# Nanobody mutations against an Archangiaceae tetratricopeptide repeat-containing protein

Target sequence: MRGRQRRTLDDLLREADLRENDGIFLRATALWKWALWLEPKRTELHERLASTYERMDLRIEAREHLRKAASHYTILGDVDRLVRTMERLQVLSPGK

Starting nanobody, numbered sequentially along the chain: EVQLVESGGGLVQAGGSLRLSCVASGIDISDDIMAWYRQPPGNERDWVATIFQDKIHYADSVKGRFTVSRDNAKNTLYLQMNSLEPEDTATYYCWDVDTNIWGQGTLVTVSS

Structure prediction before any mutation:
Amino acid sequence: MRGRQRRTLDDLLREADLRENDGIFLRATALWKWALWLEPKRTELHERLASTYERMDLRIEAREHLRKAASHYTILGDVDRLVRTMERLQVLSPGK
Amino acid sequence: EVQLVESGGGLVQAGGSLRLSCVASGIDISDDIMAWYRQPPGNERDWVATIFQDKIHYADSVKGRFTVSRDNAKNTLYLQMNSLEPEDTATYYCWDVDTNIWGQGTLVTVSS
């Protein structure tokens, strides 16, 4: 990459981890959303966003990202991650 | 009013078959992630199967014996259960993951 360094996905993810470890959750979510905008199929980022939104007590936002993760894991056939994601959805939105 | 209603449960001997229905009203389930769960007596709810679009996945314990289908015209999800075993005894629930609506459940009892 001659003479032009662009912010890569890995750079965004590293900074997001740092901000989450520092407790700067809002910035961490913004960085993961930026990474998702660059690579929308990185399903694990929806799980990271959901975890951070849970720490911020934003259950609606957390659930929305877990639902997107579940749809992706269903299409991909990743049964283990699908089931674990659905278990998280049950906890956030308990049935009757 | 939005609801899911399961039916088709009952008492059946081991080796038998049952077909469960989950009828949705007040919502359209055609493009939703839908799941079947079961709760054996005195235990937690266990995953049975999930359907989204044309993809269906089953728990290992039911693969080859259970089949999920969806009739979009009737807004209904089905669970065909064959070669039933006593370990299949449970209350069966359908769940619309997108809307977070559960049915009330239908009891299946499989006798030896």

Nothing was measured in the lab; every structure and outcome here is a computational prediction.

## F52S and W95Y

The first candidate combined F52S and W95Y, and predicted binding was much weaker. In the starting nanobody, Phe52 in CDR2 lay against target Ser71, Thr74 and Ile75, while Trp95 in CDR3 covered target Met86, Leu89 and Gln90. Shrinking both probably cost nonpolar contact, though the candidate had no reliable pose to inspect.

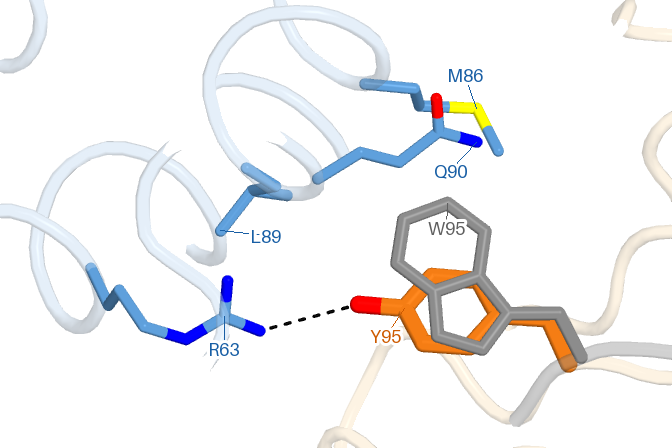
W95Y beside target Arg63, Met86, Leu89 and Gln90, with the old side chain gray, the new one orange and target residues blue. Only one of the repeated predictions is pictured each time, with dashes for its possible hydrogen bonds; the text goes by what most predictions agree on, which may be fewer bonds.

## W95S and N100L

W95S with N100L also weakened the modelled interaction greatly, leaving the placement uncertain. Serine could hardly cover what Trp95 had, and leucine offered no polar partner for target Arg63, which the binder's Asn100 had touched. Either could have been responsible.

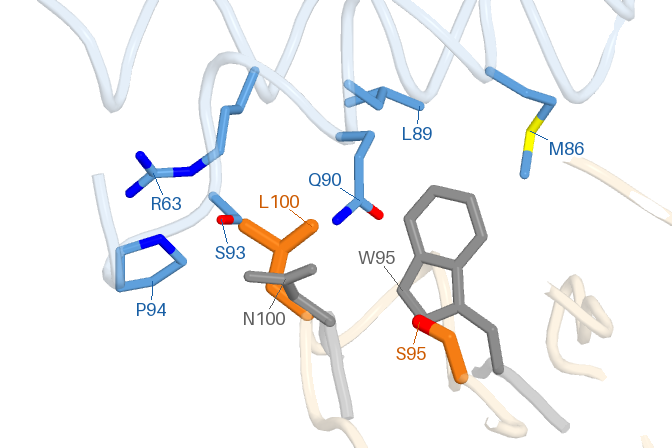
W95S and N100L near target Arg63, Met86, Leu89 and Gln90.

## D98E

D98E was predicted to be very harmful. Asp98 in CDR3 had formed a salt bridge with target Arg67. Glutamate kept the charge yet gave no dependable pose, suggesting that its extra methylene spoiled the geometry.

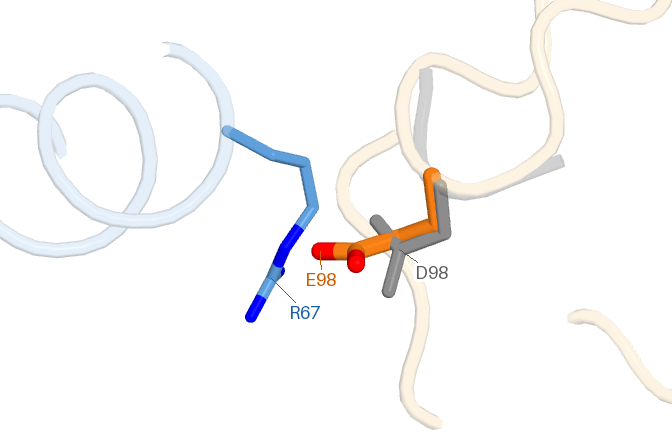
D98E overlaid on the parent's pose, next to target Arg67.

## K55N and W95Y

With K55N and W95Y, predicted binding was stronger, and this candidate became the parent. Lys55 in CDR2 had touched only target Thr74, whereas Asn55 also reached Ile75. Tyr95 kept target Gln90 but gave up Met86 and Leu89. A short, neutral residue at 55 may have suited the uncharged patch beneath it.

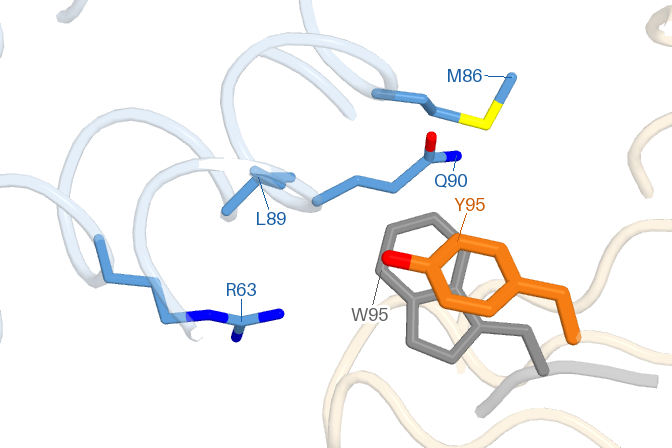
W95Y with target Arg63, Met86, Leu89 and Gln90.

## N55L and H57Q

The modelled interaction got weaker with N55L and H57Q. Leu55 held target Ile75 but lost Thr74. Gln57, also in CDR2, preserved the histidine's hydrogen bond to the target Thr74 backbone and traded Gly77 for Leu82. Contacts shifted elsewhere too, so neither mutation could be singled out.

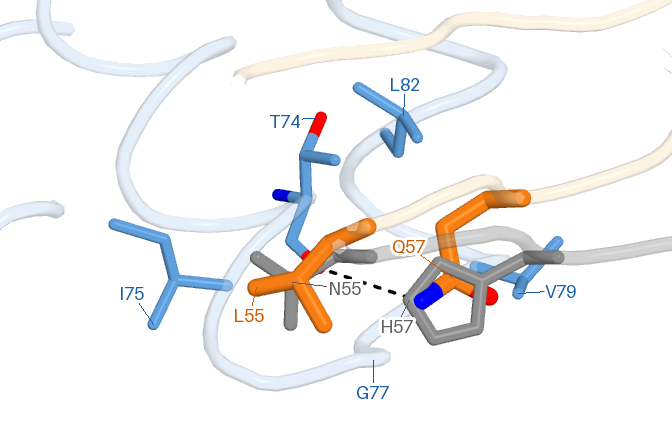
N55L and H57Q by target Thr74, Ile75, Gly77, Val79 and Leu82.

## N55K

Restoring lysine with N55K made predicted binding much weaker. Lys55 touched target Ile75 but not Thr74, and the binder's Asp31 and Ile33 lost contacts with target Arg67. This reversion showed that the parent's predicted advantage depended on Asn55, at least with Tyr95 present.

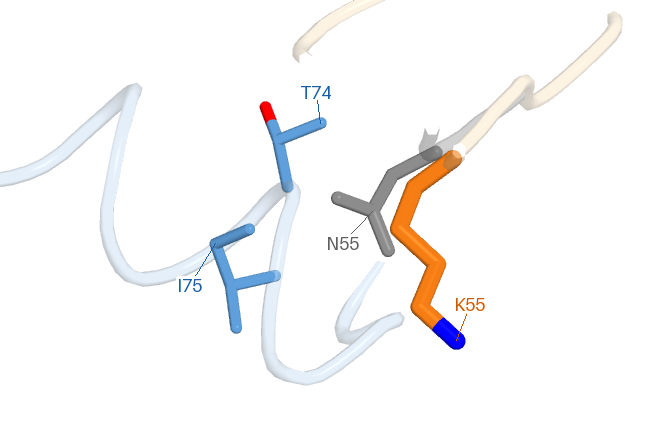
N55K against target Thr74 and Ile75.

## I33V

I33V was predicted to be harmless, with no real gain, so the parent stayed. Ile33 in CDR1 had contacted target Arg67, Ala70 and Ser71; the smaller valine reached only Ser71. New contacts between framework Tyr37 and target Met86 may have compensated.

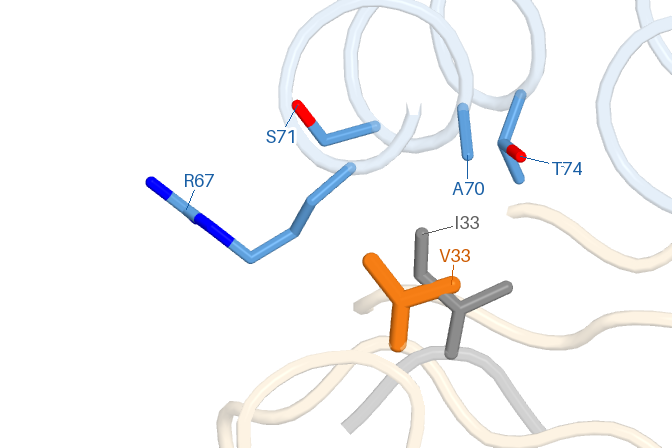
I33V facing target Arg67, Ala70 and Ser71.

## I33R

Arginine at the same position, I33R, greatly weakened the modelled interaction, and no convincing pose emerged. A long, positive side chain was probably ill suited to a spot beside target Arg67 where compact hydrophobic residues had fitted.

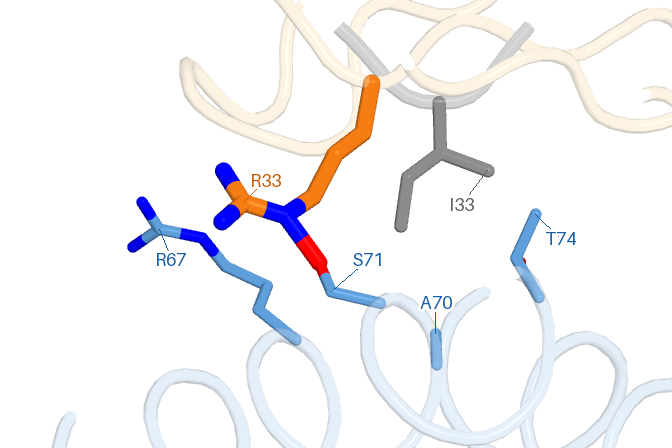
I33R near target Arg67, Ala70, Ser71 and Thr74.

## D31E and D98K

Together, D31E and D98K were predicted to be very harmful. Asp31 in CDR1 had made a backbone hydrogen bond to target Arg67, but Glu31 made no consistent contact. Lys98 still touched that arginine, without the salt bridge or the backbone hydrogen bond to target Arg63. Charge reversal was the likelier cause, though it was not tested alone.

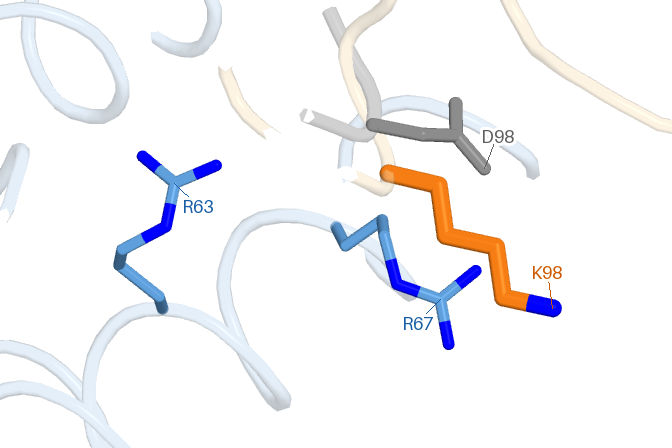
D98K with target Arg63 and Arg67.

## I33M and N100D

Predicted binding got stronger with I33M and N100D, and both were carried forward. Met33 kept target Ala70 and Ser71, exchanging Arg67 for Met86. In CDR3, Asn100 had simply rested against target Ser93; Asp100 hydrogen-bonded to it and formed a salt bridge with target Arg63. That charge pair was a plausible source of the gain, although the methionine could have contributed.

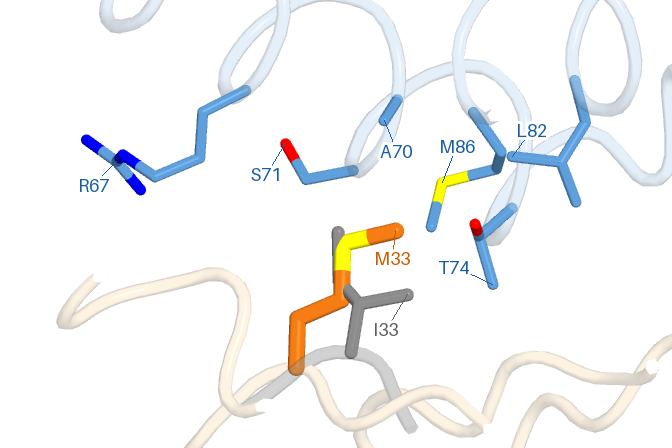
I33M among target Arg67, Ala70, Ser71 and Met86.

## N55I and D100R

Pairing N55I with D100R left the modelled interaction far weaker and the pose unresolved. Arg100 replaced the partner of target Arg63 with a like charge, while Ile55 removed the amide beside target Thr74. Their effects could not be separated here.

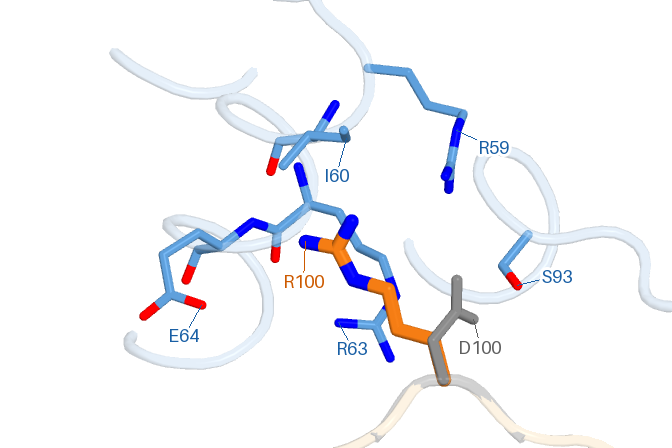
D100R superimposed on the parent's pose, near target Arg59, Arg63, Glu64 and Ser93.

## H57V

H57V was predicted to be helpful and gave the next parent. Valine gave up the hydrogen bond to the target Thr74 backbone and the contact with Gly77, but stayed against Thr74, Val79 and Leu82. A small hydrophobic residue apparently suited this largely nonpolar patch. The binder's Asn55 also regained target Ile75, and framework Arg45 gained a backbone hydrogen bond to target Gln90.

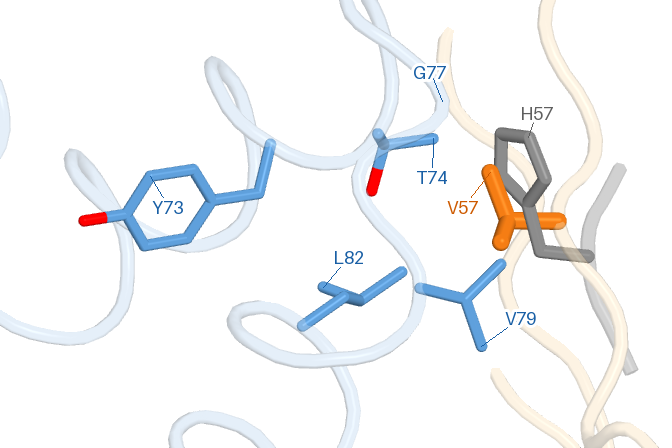
H57V against target Thr74, Gly77, Val79 and Leu82.

## D100R

On its own, D100R made predicted binding much weaker. The salt bridge to target Arg63 and the hydrogen bond to Ser93 disappeared, and Arg100 sat close to Arg63, where repulsion would be expected. This mutation could therefore have sufficed to explain the earlier result with N55I.

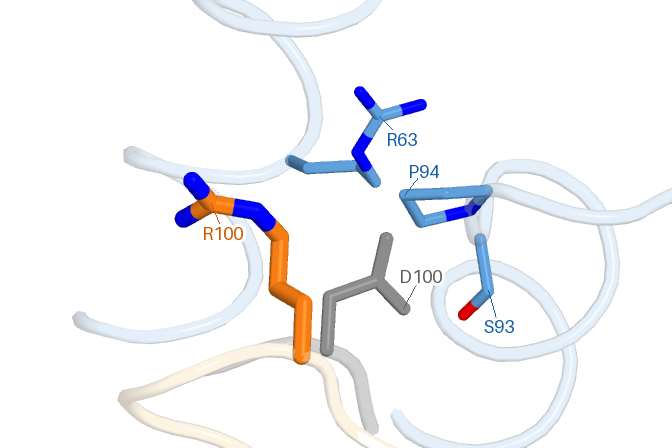
D100R beside target Arg63, Ser93 and Pro94.

## M33S and D98W

The modelled interaction weakened sharply with M33S and D98W, and the nanobody could not be placed reliably. Serine offered less surface to target Arg67, Ala70 and Ser71 than methionine had, and tryptophan could not make the Asp98 salt bridge. Both changes probably undermined the hold around Arg67.

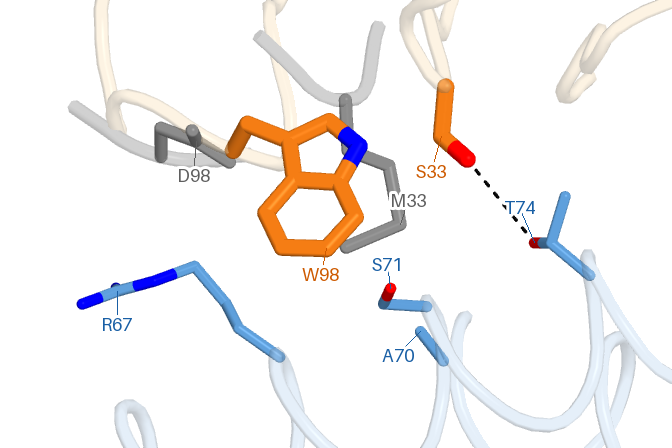
M33S and D98W near target Arg67, Ala70 and Ser71.

## Y58T and D100S

Y58T plus D100S was predicted to be very harmful. Position 58 in CDR2 only grazed target Val79, before and after. Ser100 hydrogen-bonded to target Arg63 but lost the salt bridge and its contact with Ser93. That made D100S the more obvious suspect, without excluding an indirect effect of Y58T.

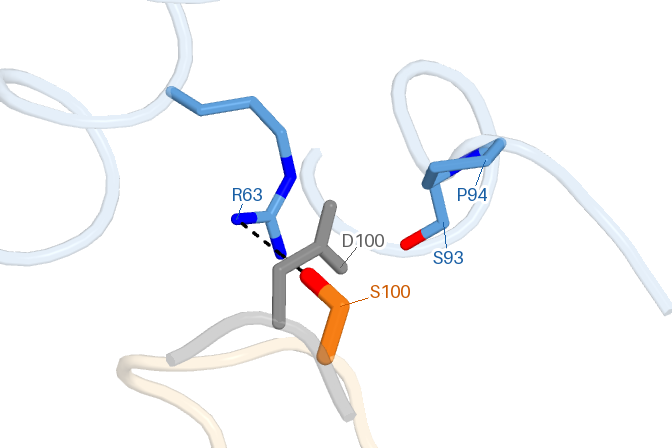
D100S with target Arg63, Ser93 and Pro94.

## D100I

Predicted binding was weaker with D100I. Isoleucine leaned on target Arg63 and Pro94, but could form neither the salt bridge nor the hydrogen bond to Ser93. The decline was smaller than with arginine, consistent with losing an attraction without adding a repulsion.

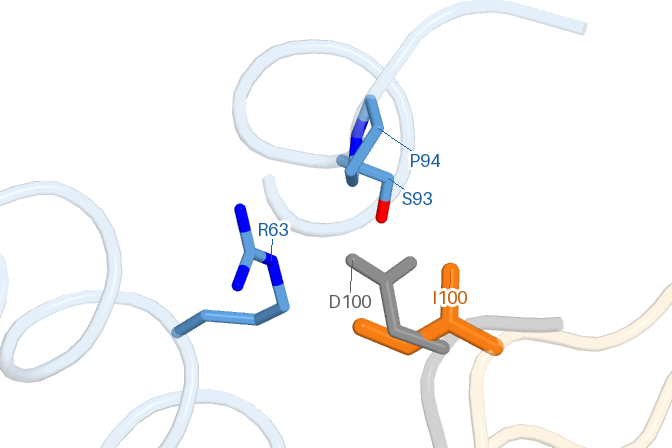
D100I next to target Arg63, Ser93 and Pro94.

## F52L and D100M

F52L with D100M also gave a weaker modelled interaction. Leu52 kept target Ser71 and Ile75 but lost Thr74. Met100, like isoleucine, touched target Arg63 and Pro94 without the aspartate's polar bonds. Since D100I alone had a similar outcome, the cost of F52L remained unclear.

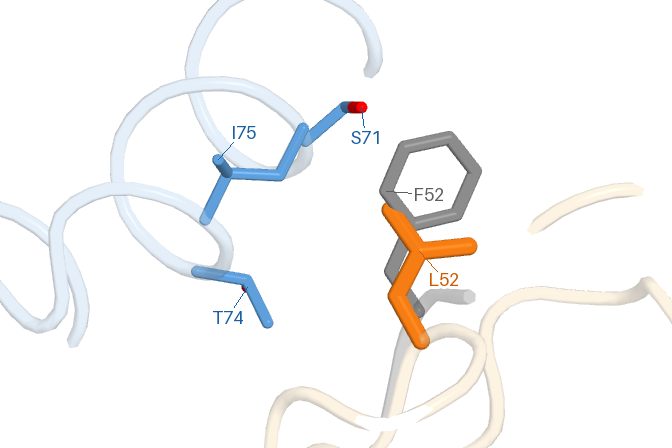
F52L facing target Ser71, Thr74 and Ile75.

## A35L and F52I

With A35L and F52I, predicted binding was far weaker and no trustworthy pose was found. Ala35 in CDR1 had just brushed target Met86, so leucine may have crowded that space. Isoleucine, meanwhile, lacked the flat ring that Phe52 laid across target Ser71, Thr74 and Ile75.

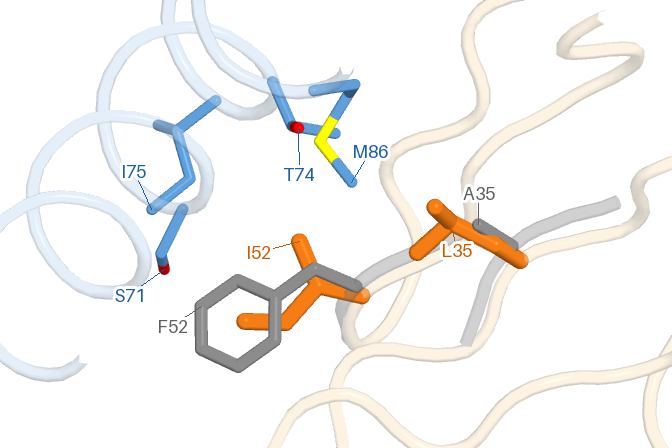
A35L and F52I near target Ser71, Thr74, Ile75 and Met86.

## T50R

T50R was predicted to be very harmful. Thr50 in CDR2 had made only light contact with target Thr74, Leu82 and Met86. The candidate had no settled pose, perhaps because a bulky, charged residue could not fit within that mostly nonpolar surface.

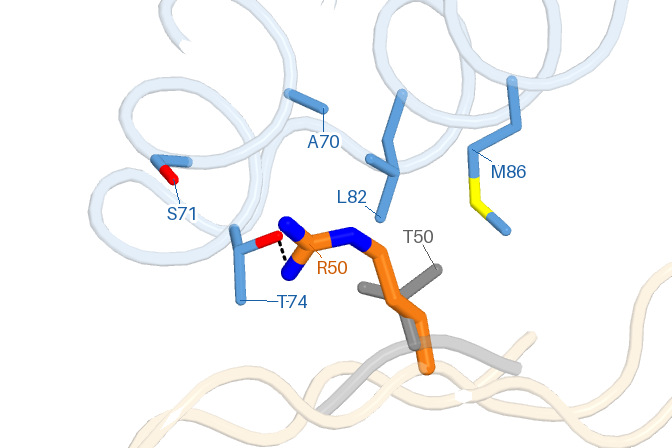
T50R among target Ala70, Ser71, Thr74, Leu82 and Met86.

## The final design and what this target wants

The best design was the H57V candidate, carrying I33M, K55N, H57V, W95Y and N100D. Its interface was confidently modelled, and its predicted binding was much stronger than the starting nanobody's.

Final sequence: EVQLVESGGGLVQAGGSLRLSCVASGIDISDDMMAWYRQPPGNERDWVATIFQDNIVYADSVKGRFTVSRDNAKNTLYLQMNSLEPEDTATYYCYDVDTDIWGQGTLVTVSS

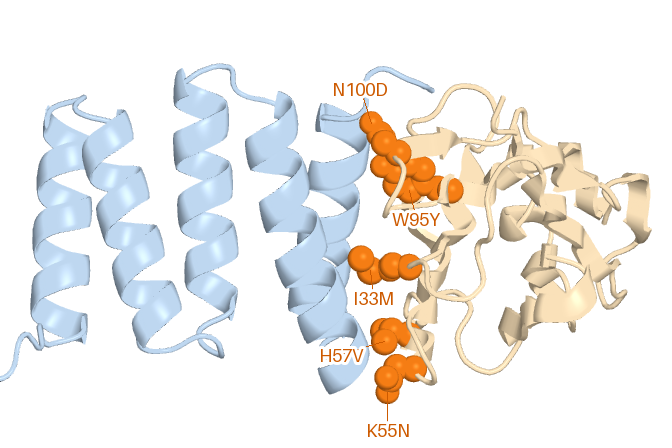
The final complex, with the target pale blue, the binder pale orange and side chains that differ from the start as orange spheres.

The predictions favored two aspartates in CDR3: Asp98 paired with target Arg67, and Asp100 with target Arg63 and Ser93. Even glutamate fared poorly at 98. In the final model, the binder's Tyr95 added a hydrogen bond to target Arg63.

Along the target helix from Ala70 to Ile75 and the adjoining Val79 and Leu82, they favored uncharged binder residues: a medium-sized hydrophobic one at 33, asparagine at 55 and valine at 57. Phe52 survived every attempt at replacement, though it was never mutated alone. Framework residues Tyr37, Arg45, Trp47 and Trp102, all left untested, covered the target from Leu82 to Lys96.

The clearest things to avoid were positive side chains at binder positions 33, 50, 55 and 100, and probably 98, along with giving up either salt bridge. One possible repulsion remained unexplored, between the binder's Asp60 and target Asp80.